# A nanobody against YcgR, step by step

The target is the c-di-GMP-binding flagellar brake protein YcgR from Marinobacter, possibly just one domain of it: MQVNAGIQITDSSGETFTGTCIDLSATGMQLLVDRPMEVGATLSTRMDSADAQVAALETECEVMRCQQQDDGYLLGVNITRLAQ

The starting binder is a nanobody (VHH) of 126 residues: EVQLVESGGGLVQAGDSLRLSCTASGRLSATEAVAWFRQAPGKEREFVSVIRWSDGGTDYADSVRGRFSISADSAKNTVYLQMNSLKPEDTAVYYCAVGINWPGFDLRAAEGYLHWGQGTQVTVSS

Here is the predicted structure of the unmutated complex.
């Protein structure tokens, strides 16, 4: 599912930054971010819905790939669980 | 990780009832749904029923509507599938699954489900 929405990302050190969620599935995402990330790194995400009455989607993820692009880094991540 | 344990399967005769249970090891959130899928030998896994954790809303495959009922006990993190008027065609391994309850996801599609139980066999003889 193509989303093209802002997403808050928190890395394993606790640093939080904003990226763009390009594509979302039940098992993974493609994220455009401003920094490289190591394959195998873990991260947490929070994405608000356009409908304010729908709870934000929170996930735990693992980075599966990182590709440098002209304006940032395209991450492929696996969702390891839906956070509570 | 969320772990799912199914129970309640068995061998019964056509017309009998069974109740399946699925217990999750951790709390479920409003962005989750719990579903039952089933798979008969040589067939593709098919949707049976779903309950949304956000509001308790339910849905059923046409083949089971009116005969099966899904319910939840949120205090026990447990979902039940009451199966009445069982038919030989209901014979399958029944899987419990947890997936995304979020706009744009099809709760009937197995692709929306992240965690799966090991399955419980239901056999209905004529």
């Amino acid at each position: 599912m193509q989303v093209n929405a802002g997403i808050q990302i928190t890395d394993s050190s606790g640093e939080t930054f904003t990226g763009t969620c390009i594509d979302l599935s039940a098992t993974g995402m493609q994220l455009l971010v401003d920094r490289p990330m190591e394959v195998g790194a873990t991260l947490s995400t929070r994405m608000d819905s356009a409908d304010a009455q729908v709870a934000a989607l929170e996930t735990e993820c693992e980075v599966m790939r990182c590709q440098q692009q002209d304006d940032g880094y395209l991450l492929g991540v696996n969702i390891t669980r839906l956070a509570q | 990780e969320v772990q799912l344990v199914e129970s309640g399967g068995g061998l019964v005769q056509a017309g009998d009832s069974l109740r399946l249970s699925c217990t999750a090891s951790g709390r479920l959130s409003a962005t989750e749904a719990v579903a039952w899928f089933r798979q008969a030998p040589g067939k593709e896994r098919e949707f049976v029923s779903v309950i949304r954790w956000s509001d308790g809303g339910t849905d059923y495959a046409d083949s089971v509507r009116g005969r099966f009922s899904i319910s939840a006990d949120s205090a026990k993190n447990t979902v039940y599938l009451q199966m009445n008027s069982l038919k030989p065609e209901d014979t399958a391994v029944y899987y419990c699954a947890v997936g995304i309850n979020w706009p744009g996801f099809d709760l009937r599609a197995a692709e929306g489900y992240l965690h799966w139980g090991q399955g419980t066999q239901v056999t209905v003889s004529s």

Residues are numbered sequentially along each chain, without an antibody numbering scheme. All structures and binding effects described here are computed rather than measured.

The site combines strand residues of the target, such as L24, S25, L57, R81 and L82, with neighboring loops and both ends of the chain. At the start, the binder's CDR1 loop sets S29, T31 and E32 against target Q84, A55/L57 and L82, respectively. In CDR3, I100 meets target A26 and L82, W102 and P103 lie along the stretch from D48 to L57, F105 covers M1, L24 and S25, and L114 rests against T27 and R81.

Each step makes one or more substitutions in the current lead, the best design so far, and is compared with it.

## 1. W102I

In the model, W102I renders the binder far less sticky toward the target. The tryptophan in CDR3 spreads across target D48, S49, V54, A55, A56 and L57, whereas the isoleucine variant cannot be placed reliably. Isoleucine is still hydrophobic, but it is small and branched, so the position probably needs the reach of a broad, flat ring. The starting design remains the current lead.

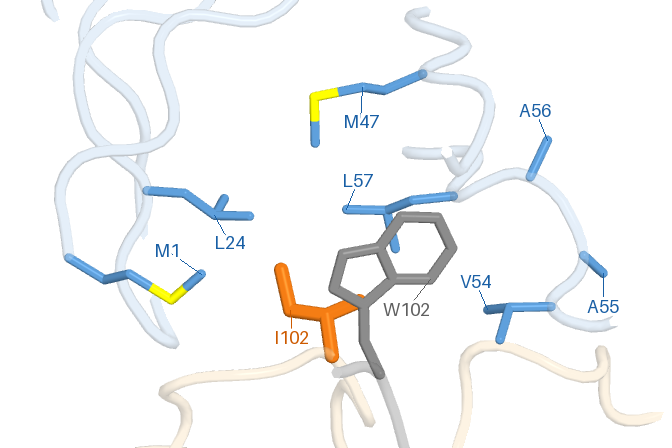
W102I near target L24, M47 and V54 to L57, with the old side chain gray, the new one orange and target residues blue, as in all the close-ups. These views use one predicted model apiece and draw its polar contacts as dashes; only those that persist from model to model count as bonds in the text.

## 2. E111W

The prediction for E111W is that it makes the binder bind far worse. E111, in CDR3, only grazes target A26, and with tryptophan there the model settles on no dependable complex. So faint a contact does not explain the loss. Exchanging a charged side chain for a bulky ring may disturb the loop itself. The substitution is dropped.

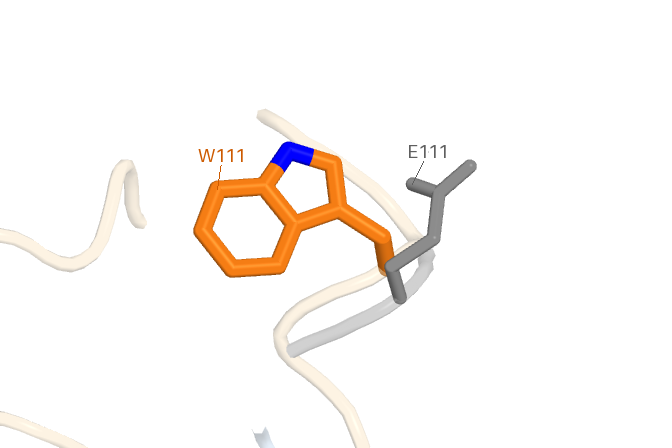
Close-up of E111W, with no target residue near enough to be drawn.

## 3. R27A

As for R27A, the binder ends up with far worse predicted binding. This CDR1 arginine just brushes Q84, the target's terminal residue, yet trimming it to alanine leaves the binder's placement uncertain. Its charge or a role in shaping CDR1 might matter, though the contacts establish neither. R27 stays.

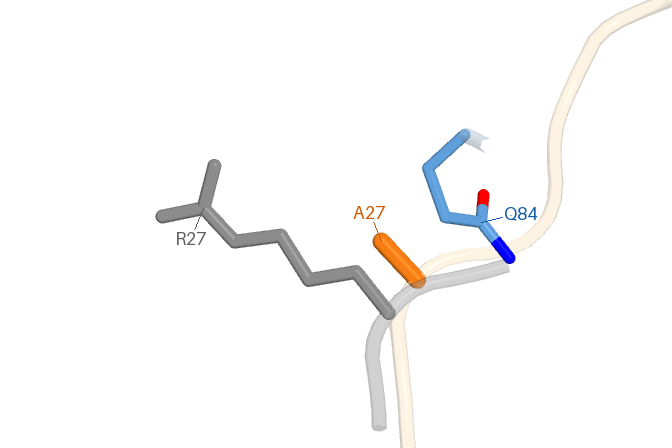
Close-up of R27A with target Q84.

## 4. L28F

L28F is predicted to render the binder much less sticky. L28, also in CDR1, has no persistent contact with the target, and the phenylalanine variant yields no trustworthy arrangement. Any explanation is therefore indirect: the leucine may support the loop in a space that an aromatic ring fits poorly. The current lead is unchanged.

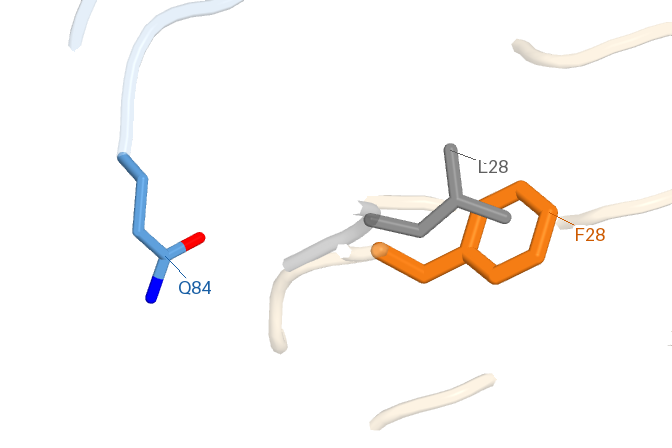
Close-up of L28F with target Q84.

## 5. R27W

By the calculation, R27W makes the binder bind far worse. Arginine's light touch on target Q84 again gives way to an unresolved complex. Since both a small and a large replacement fare badly, bulk alone is unlikely to be what arginine supplies. Its charge or flexible, polar character is a more plausible guess, and it is kept.

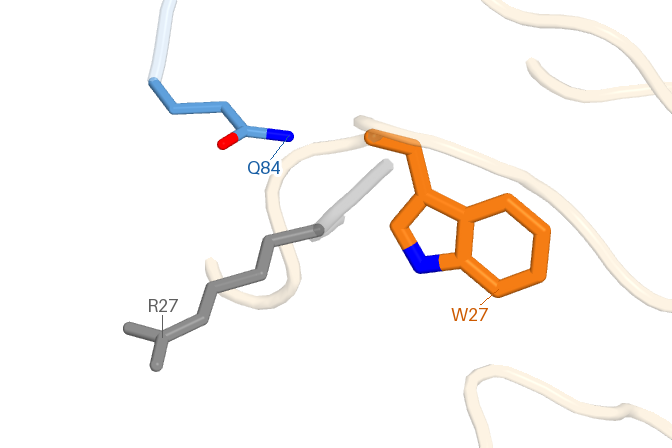
R27W with target Q84, the variant laid onto the earlier design's pose.

## 6. S29V

With S29V, the binder ends up binding far better in the prediction. Serine at this CDR1 position reaches only target Q84, while valine lies against L82, A83 and Q84. Leucine and alanine offer nonpolar surface, which likely suits valine's methyl groups better than serine's hydroxyl.

The effect extends to CDR3. Binder W102 gives up target D48, V54 and A56, gains L24, and forms a hydrogen bond to the backbone of A55. The benefit may come from this reseating as well as from the local packing. The S29V design becomes the current lead.

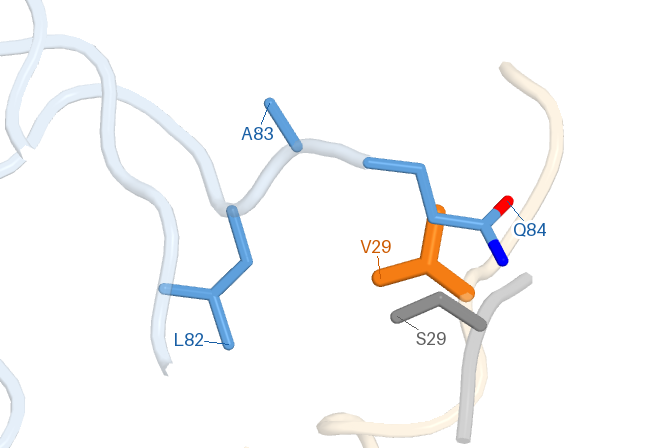
Close-up of S29V with target L82, A83 and Q84.

## 7. A30S

In the model, A30S renders the binder stickier toward the target. Alanine at this CDR1 position makes no lasting contact, and serine just reaches target A55 and Q84. A small polar group may sit comfortably at this edge of the interface, although such light contacts explain the gain only partly. A30S joins S29V in the current lead.

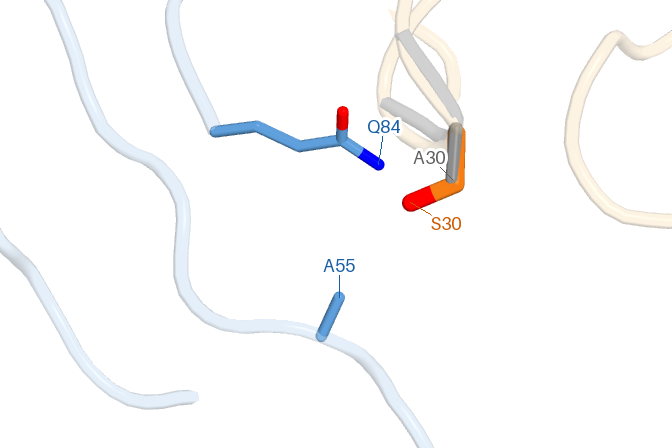
Close-up of A30S with target A55 and Q84.

## 8. W102H

W102H is expected to make the binder bind far worse. In the current lead, W102 nestles against target L24, M47, S49 and L57 and hydrogen-bonds to the A55 backbone. With histidine, no reliable complex emerges.

Histidine has an aromatic ring and can donate a hydrogen bond, but it is smaller and more polar. Taken with W102I, this suggests that the largely nonpolar patch wants tryptophan's combination of size, hydrophobicity and a ring NH. W102 is retained.

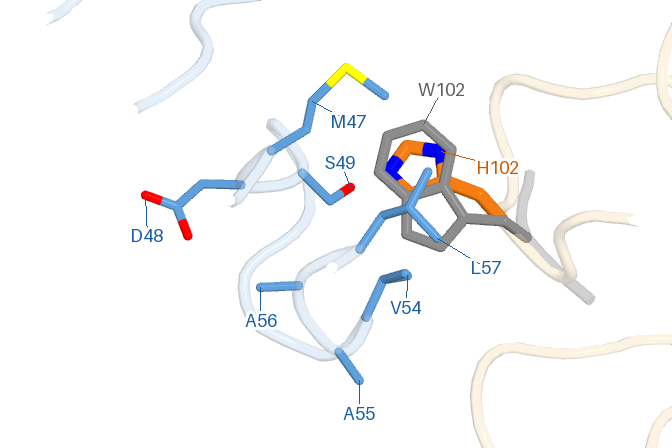
Close-up of W102H with target M47, D48, S49 and V54 to L57.

## 9. V29L, G112S and Y113H

As for V29L, G112S and Y113H together, the binder ends up with better predicted binding. L29 covers the same target residues as valine, L82, A83 and Q84. In CDR3, positions 112 and 113 skim target A26 both before and after the change, while nearby binder L114 regains the contact with target R81 that it had at the start.

The longer leucine may fit more snugly, or the CDR3 changes may position L114 better. No single substitution can take the credit, and all three pass into the current lead.

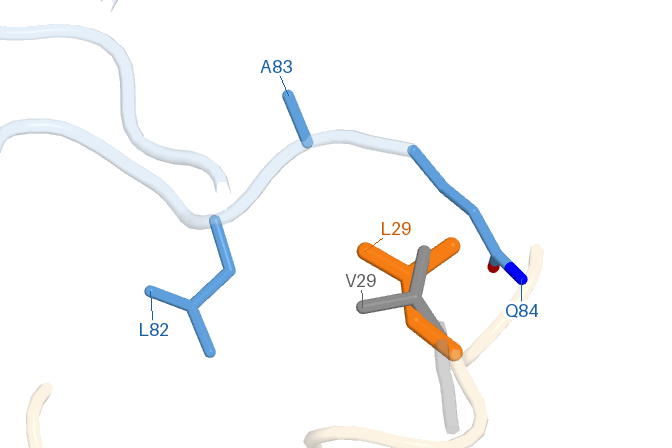
Close-up of V29L with target L82, A83 and Q84.

## 10. S30G, P103F and L114S

Together, S30G, P103F and L114S render the modelled binder far less sticky. Beforehand, S30 lightly touches target A55 and Q84, P103 rests on V54, and L114 lies across T27, I79 and R81. Afterward, the binder's placement is unclear.

Glycine could loosen CDR1, losing proline could relax the turn beside W102, and serine offers little of leucine's nonpolar surface. Any of these might be responsible, and none is carried forward.

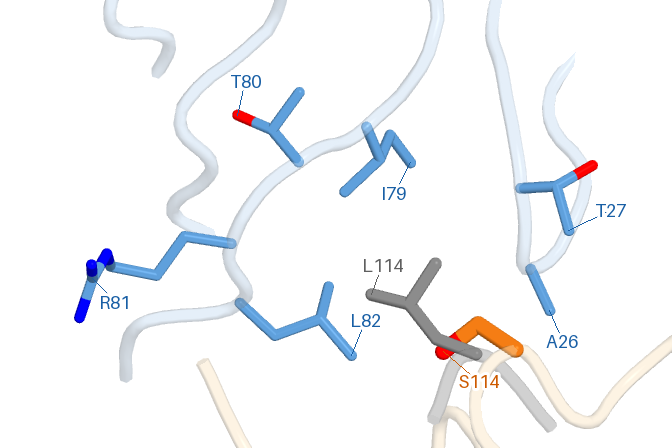
Close-up of L114S with target A26, T27 and I79 to L82.

## 11. F105S

The prediction for F105S is much worse binding. This CDR3 phenylalanine covers target M1, L24, S25 and A26, and the serine variant finds no convincing position on the target. A short polar side chain presumably cannot replace a ring lying against methionine and leucine. The current lead keeps F105.

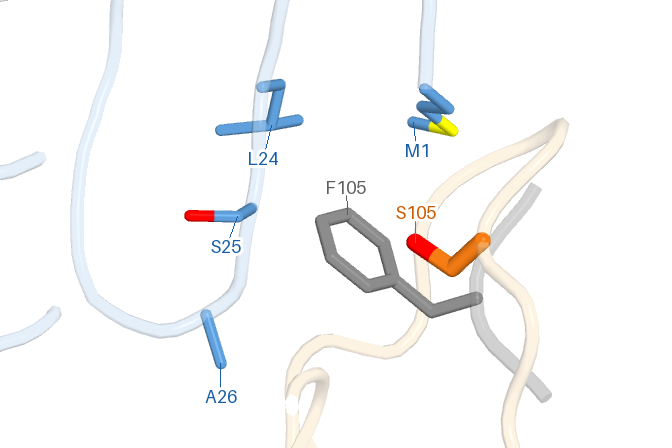
Close-up of F105S with target M1, L24, S25 and A26.

## 12. H115F

With H115F, the binder ends up binding worse in the calculation. Either ring at this CDR3 position rests against target R81, so the direct contact survives. The loss appears next door, where binder L114 lets go of target T27, I79 and R81. The larger, less polar phenylalanine may shift the loop enough to unseat its neighbor, which shows why contacts beyond the substituted residue need checking. H115 stays.

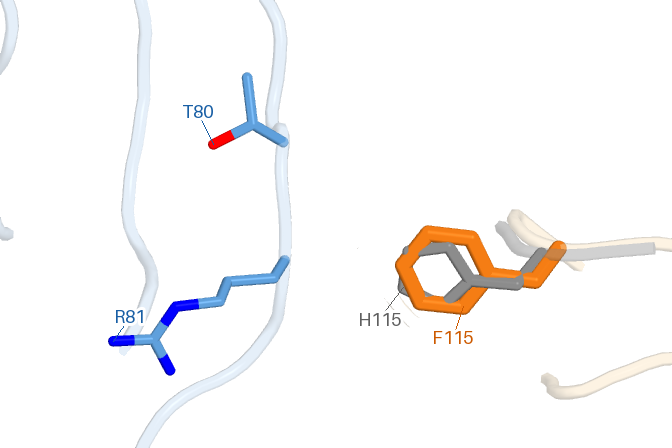
Close-up of H115F with target T80 and R81.

## 13. F105W

F105W is predicted to render the binder far less sticky toward the target. Phenylalanine's fit against target M1, L24, S25 and A26 is replaced by a complex the model cannot pin down. Tryptophan keeps the aromatic character but may be too large or the wrong shape. With serine also faring badly, this spot seems to need a closely matched side chain. The substitution is set aside.

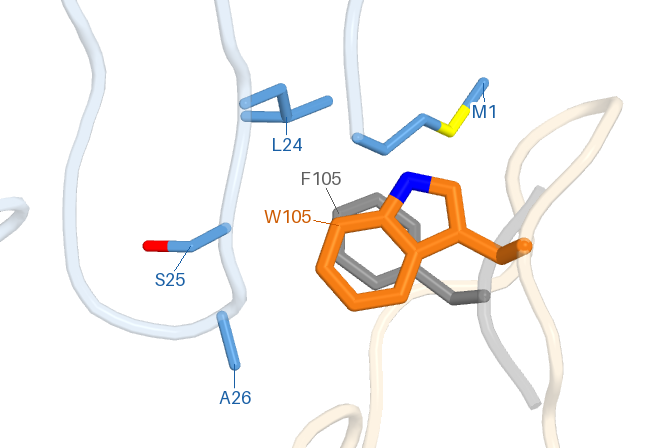
Close-up of F105W with target M1, L24, S25 and A26.

## 14. L114Q

In the calculation, L114Q makes the binder bind far worse. Leucine sits firmly against target T27, I79 and R81, whereas glutamine only grazes A26 and I79. Isoleucine, threonine's methyl group and the hydrocarbon stem of arginine can together form a nonpolar seat, and a polar amide probably suits it poorly. L114 remains in the current lead.

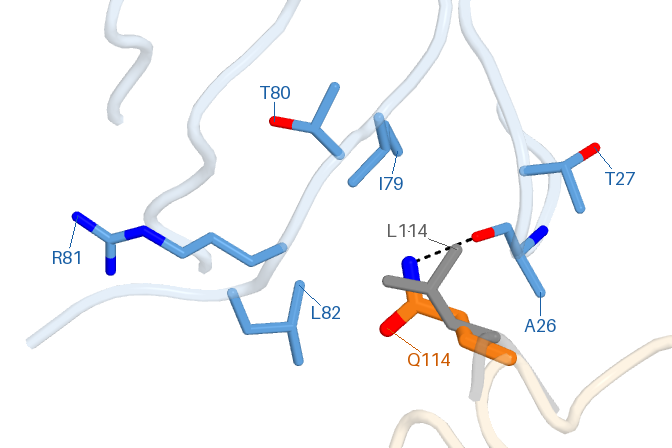
Close-up of L114Q with target A26, T27 and I79 to L82.

## 15. L114D

As for L114D, the binder ends up with far worse computed binding. Aspartate abandons target T27, I79 and R81 and lies against A26 instead. One might expect its negative charge to pair with R81, but no such pairing appears.

Other contacts shift too: binder T31 and I100 pick up target L57, while I100 loses L82 and F105 loses A26. As with glutamine, the likely problem is the loss of leucine's nonpolar packing. The current lead stands.

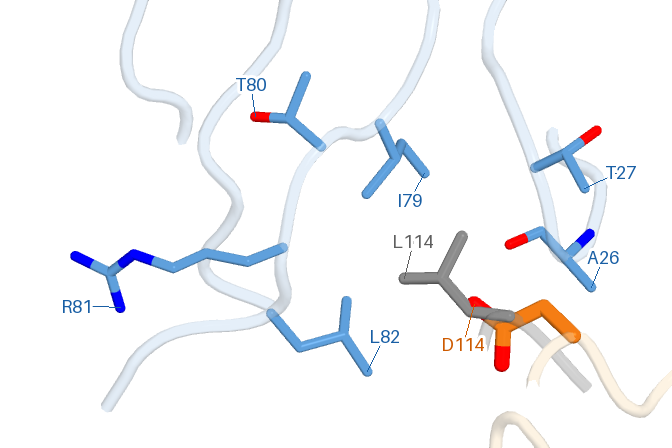
Close-up of L114D with target A26, T27 and I79 to L82.

## 16. R27D, S112G and L114I

The combination of R27D, S112G and L114I renders the binder far less sticky in the model. R27 and S112 had been brushing target Q84 and A26, respectively, with L114 seated on T27, I79 and R81. The variant has no dependable placement.

Isoleucine branches closer to the backbone than leucine and could fit differently. However, losing R27 alone was already costly in steps 3 and 5, so this step cannot show whether isoleucine is tolerated. All three substitutions are dropped.

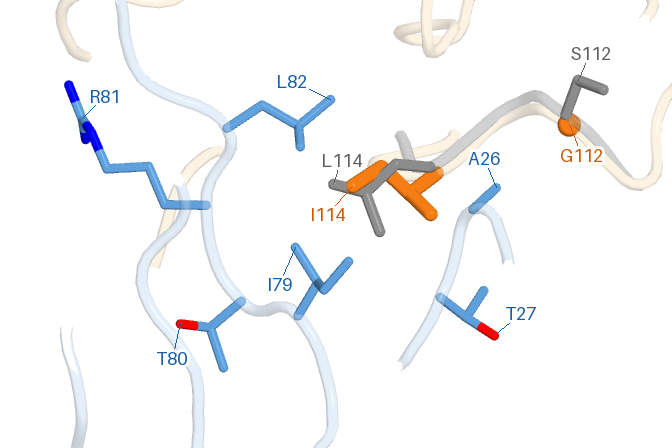
Close-up of L114I and S112G with target A26, T27 and I79 to L82.

## 17. R27T, F105Y and L114N

R27T, F105Y and L114N together are expected to make the binder bind far worse. T27 on the binder loses arginine's faint contact with target Q84. Y105 keeps target M1, L24 and S25, loses A26, and adds a hydrogen bond to the S25 backbone. N114 leaves target T27, I79 and R81 to rest against A26 and hydrogen-bond to its backbone.

New hydrogen bonds do not guarantee a gain, since polar groups must give up water to form them. The lost leucine packing and lost arginine are both plausible causes, and tyrosine's own effect is unknown. The current lead is unchanged.

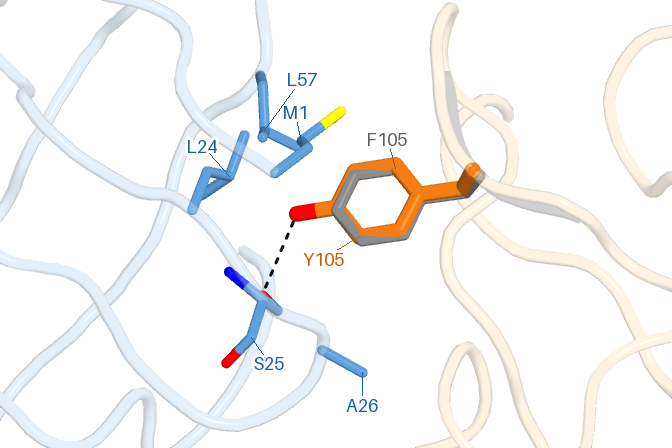
Close-up of F105Y with target M1, L24, S25, A26 and L57.

## 18. L29R, G104L and L114V

With L29R, G104L and L114V, the binder ends up binding far worse in the prediction. In the current lead, L29 covers target L82 to Q84, G104 in CDR3 just touches M1, and L114 meets T27, I79 and R81. The variant cannot be positioned with any certainty.

Arginine brings charge to a partly nonpolar patch, leucine may crowd a turn that glycine allows, and valine has less reach at 114. Their effects cannot be separated, and none is kept.

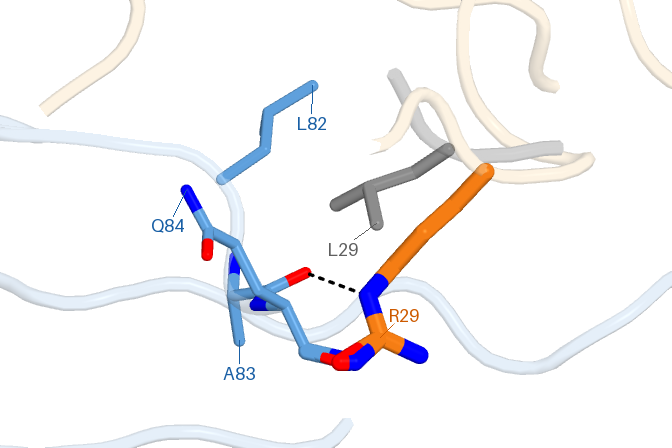
Close-up of L29R with target L82, A83 and Q84.

## What this target wants

The best design overall comes from step 9 and differs from the start by S29L, A30S, G112S and Y113H. Its interface is modelled with confidence, and it is predicted to bind far better than the starting nanobody.

Its sequence is: EVQLVESGGGLVQAGDSLRLSCTASGRLLSTEAVAWFRQAPGKEREFVSVIRWSDGGTDYADSVRGRFSISADSAKNTVYLQMNSLKPEDTAVYYCAVGINWPGFDLRAAESHLHWGQGTQVTVSS

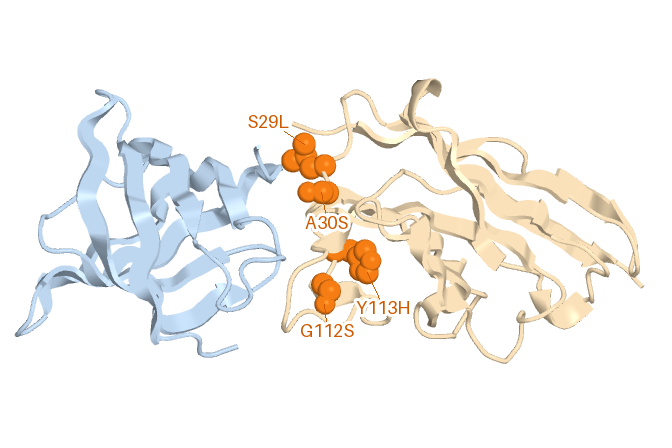
The whole final complex, with the target pale blue, the binder pale orange and the side chains that differ from the start as orange spheres.

The predictions favor an interface carried by well-fitted hydrophobic side chains. In CDR3, they favor tryptophan at 102, against target L24, M47, S49 and L57 and bonded to the A55 backbone; phenylalanine at 105, over M1 and L24 to A26; and leucine at 114, on T27, I79 and R81. Histidine at 115 meets target R81 and, unlike phenylalanine, leaves that leucine seated. Binder E32, I100 and P103 complete the interface, though none is tested alone.

In CDR1, the predictions favor valine or leucine at 29, against target L82 to Q84, with a small polar serine at 30. The leucine, like S112 and H113, is supported only as part of a group.

They argue against shrinking W102, making F105 much smaller or larger, and putting polar or acidic side chains at 114. They also counsel care with binder R27, L28 and E111, which make little or no contact with the target yet lose heavily in predicted binding with each replacement tried.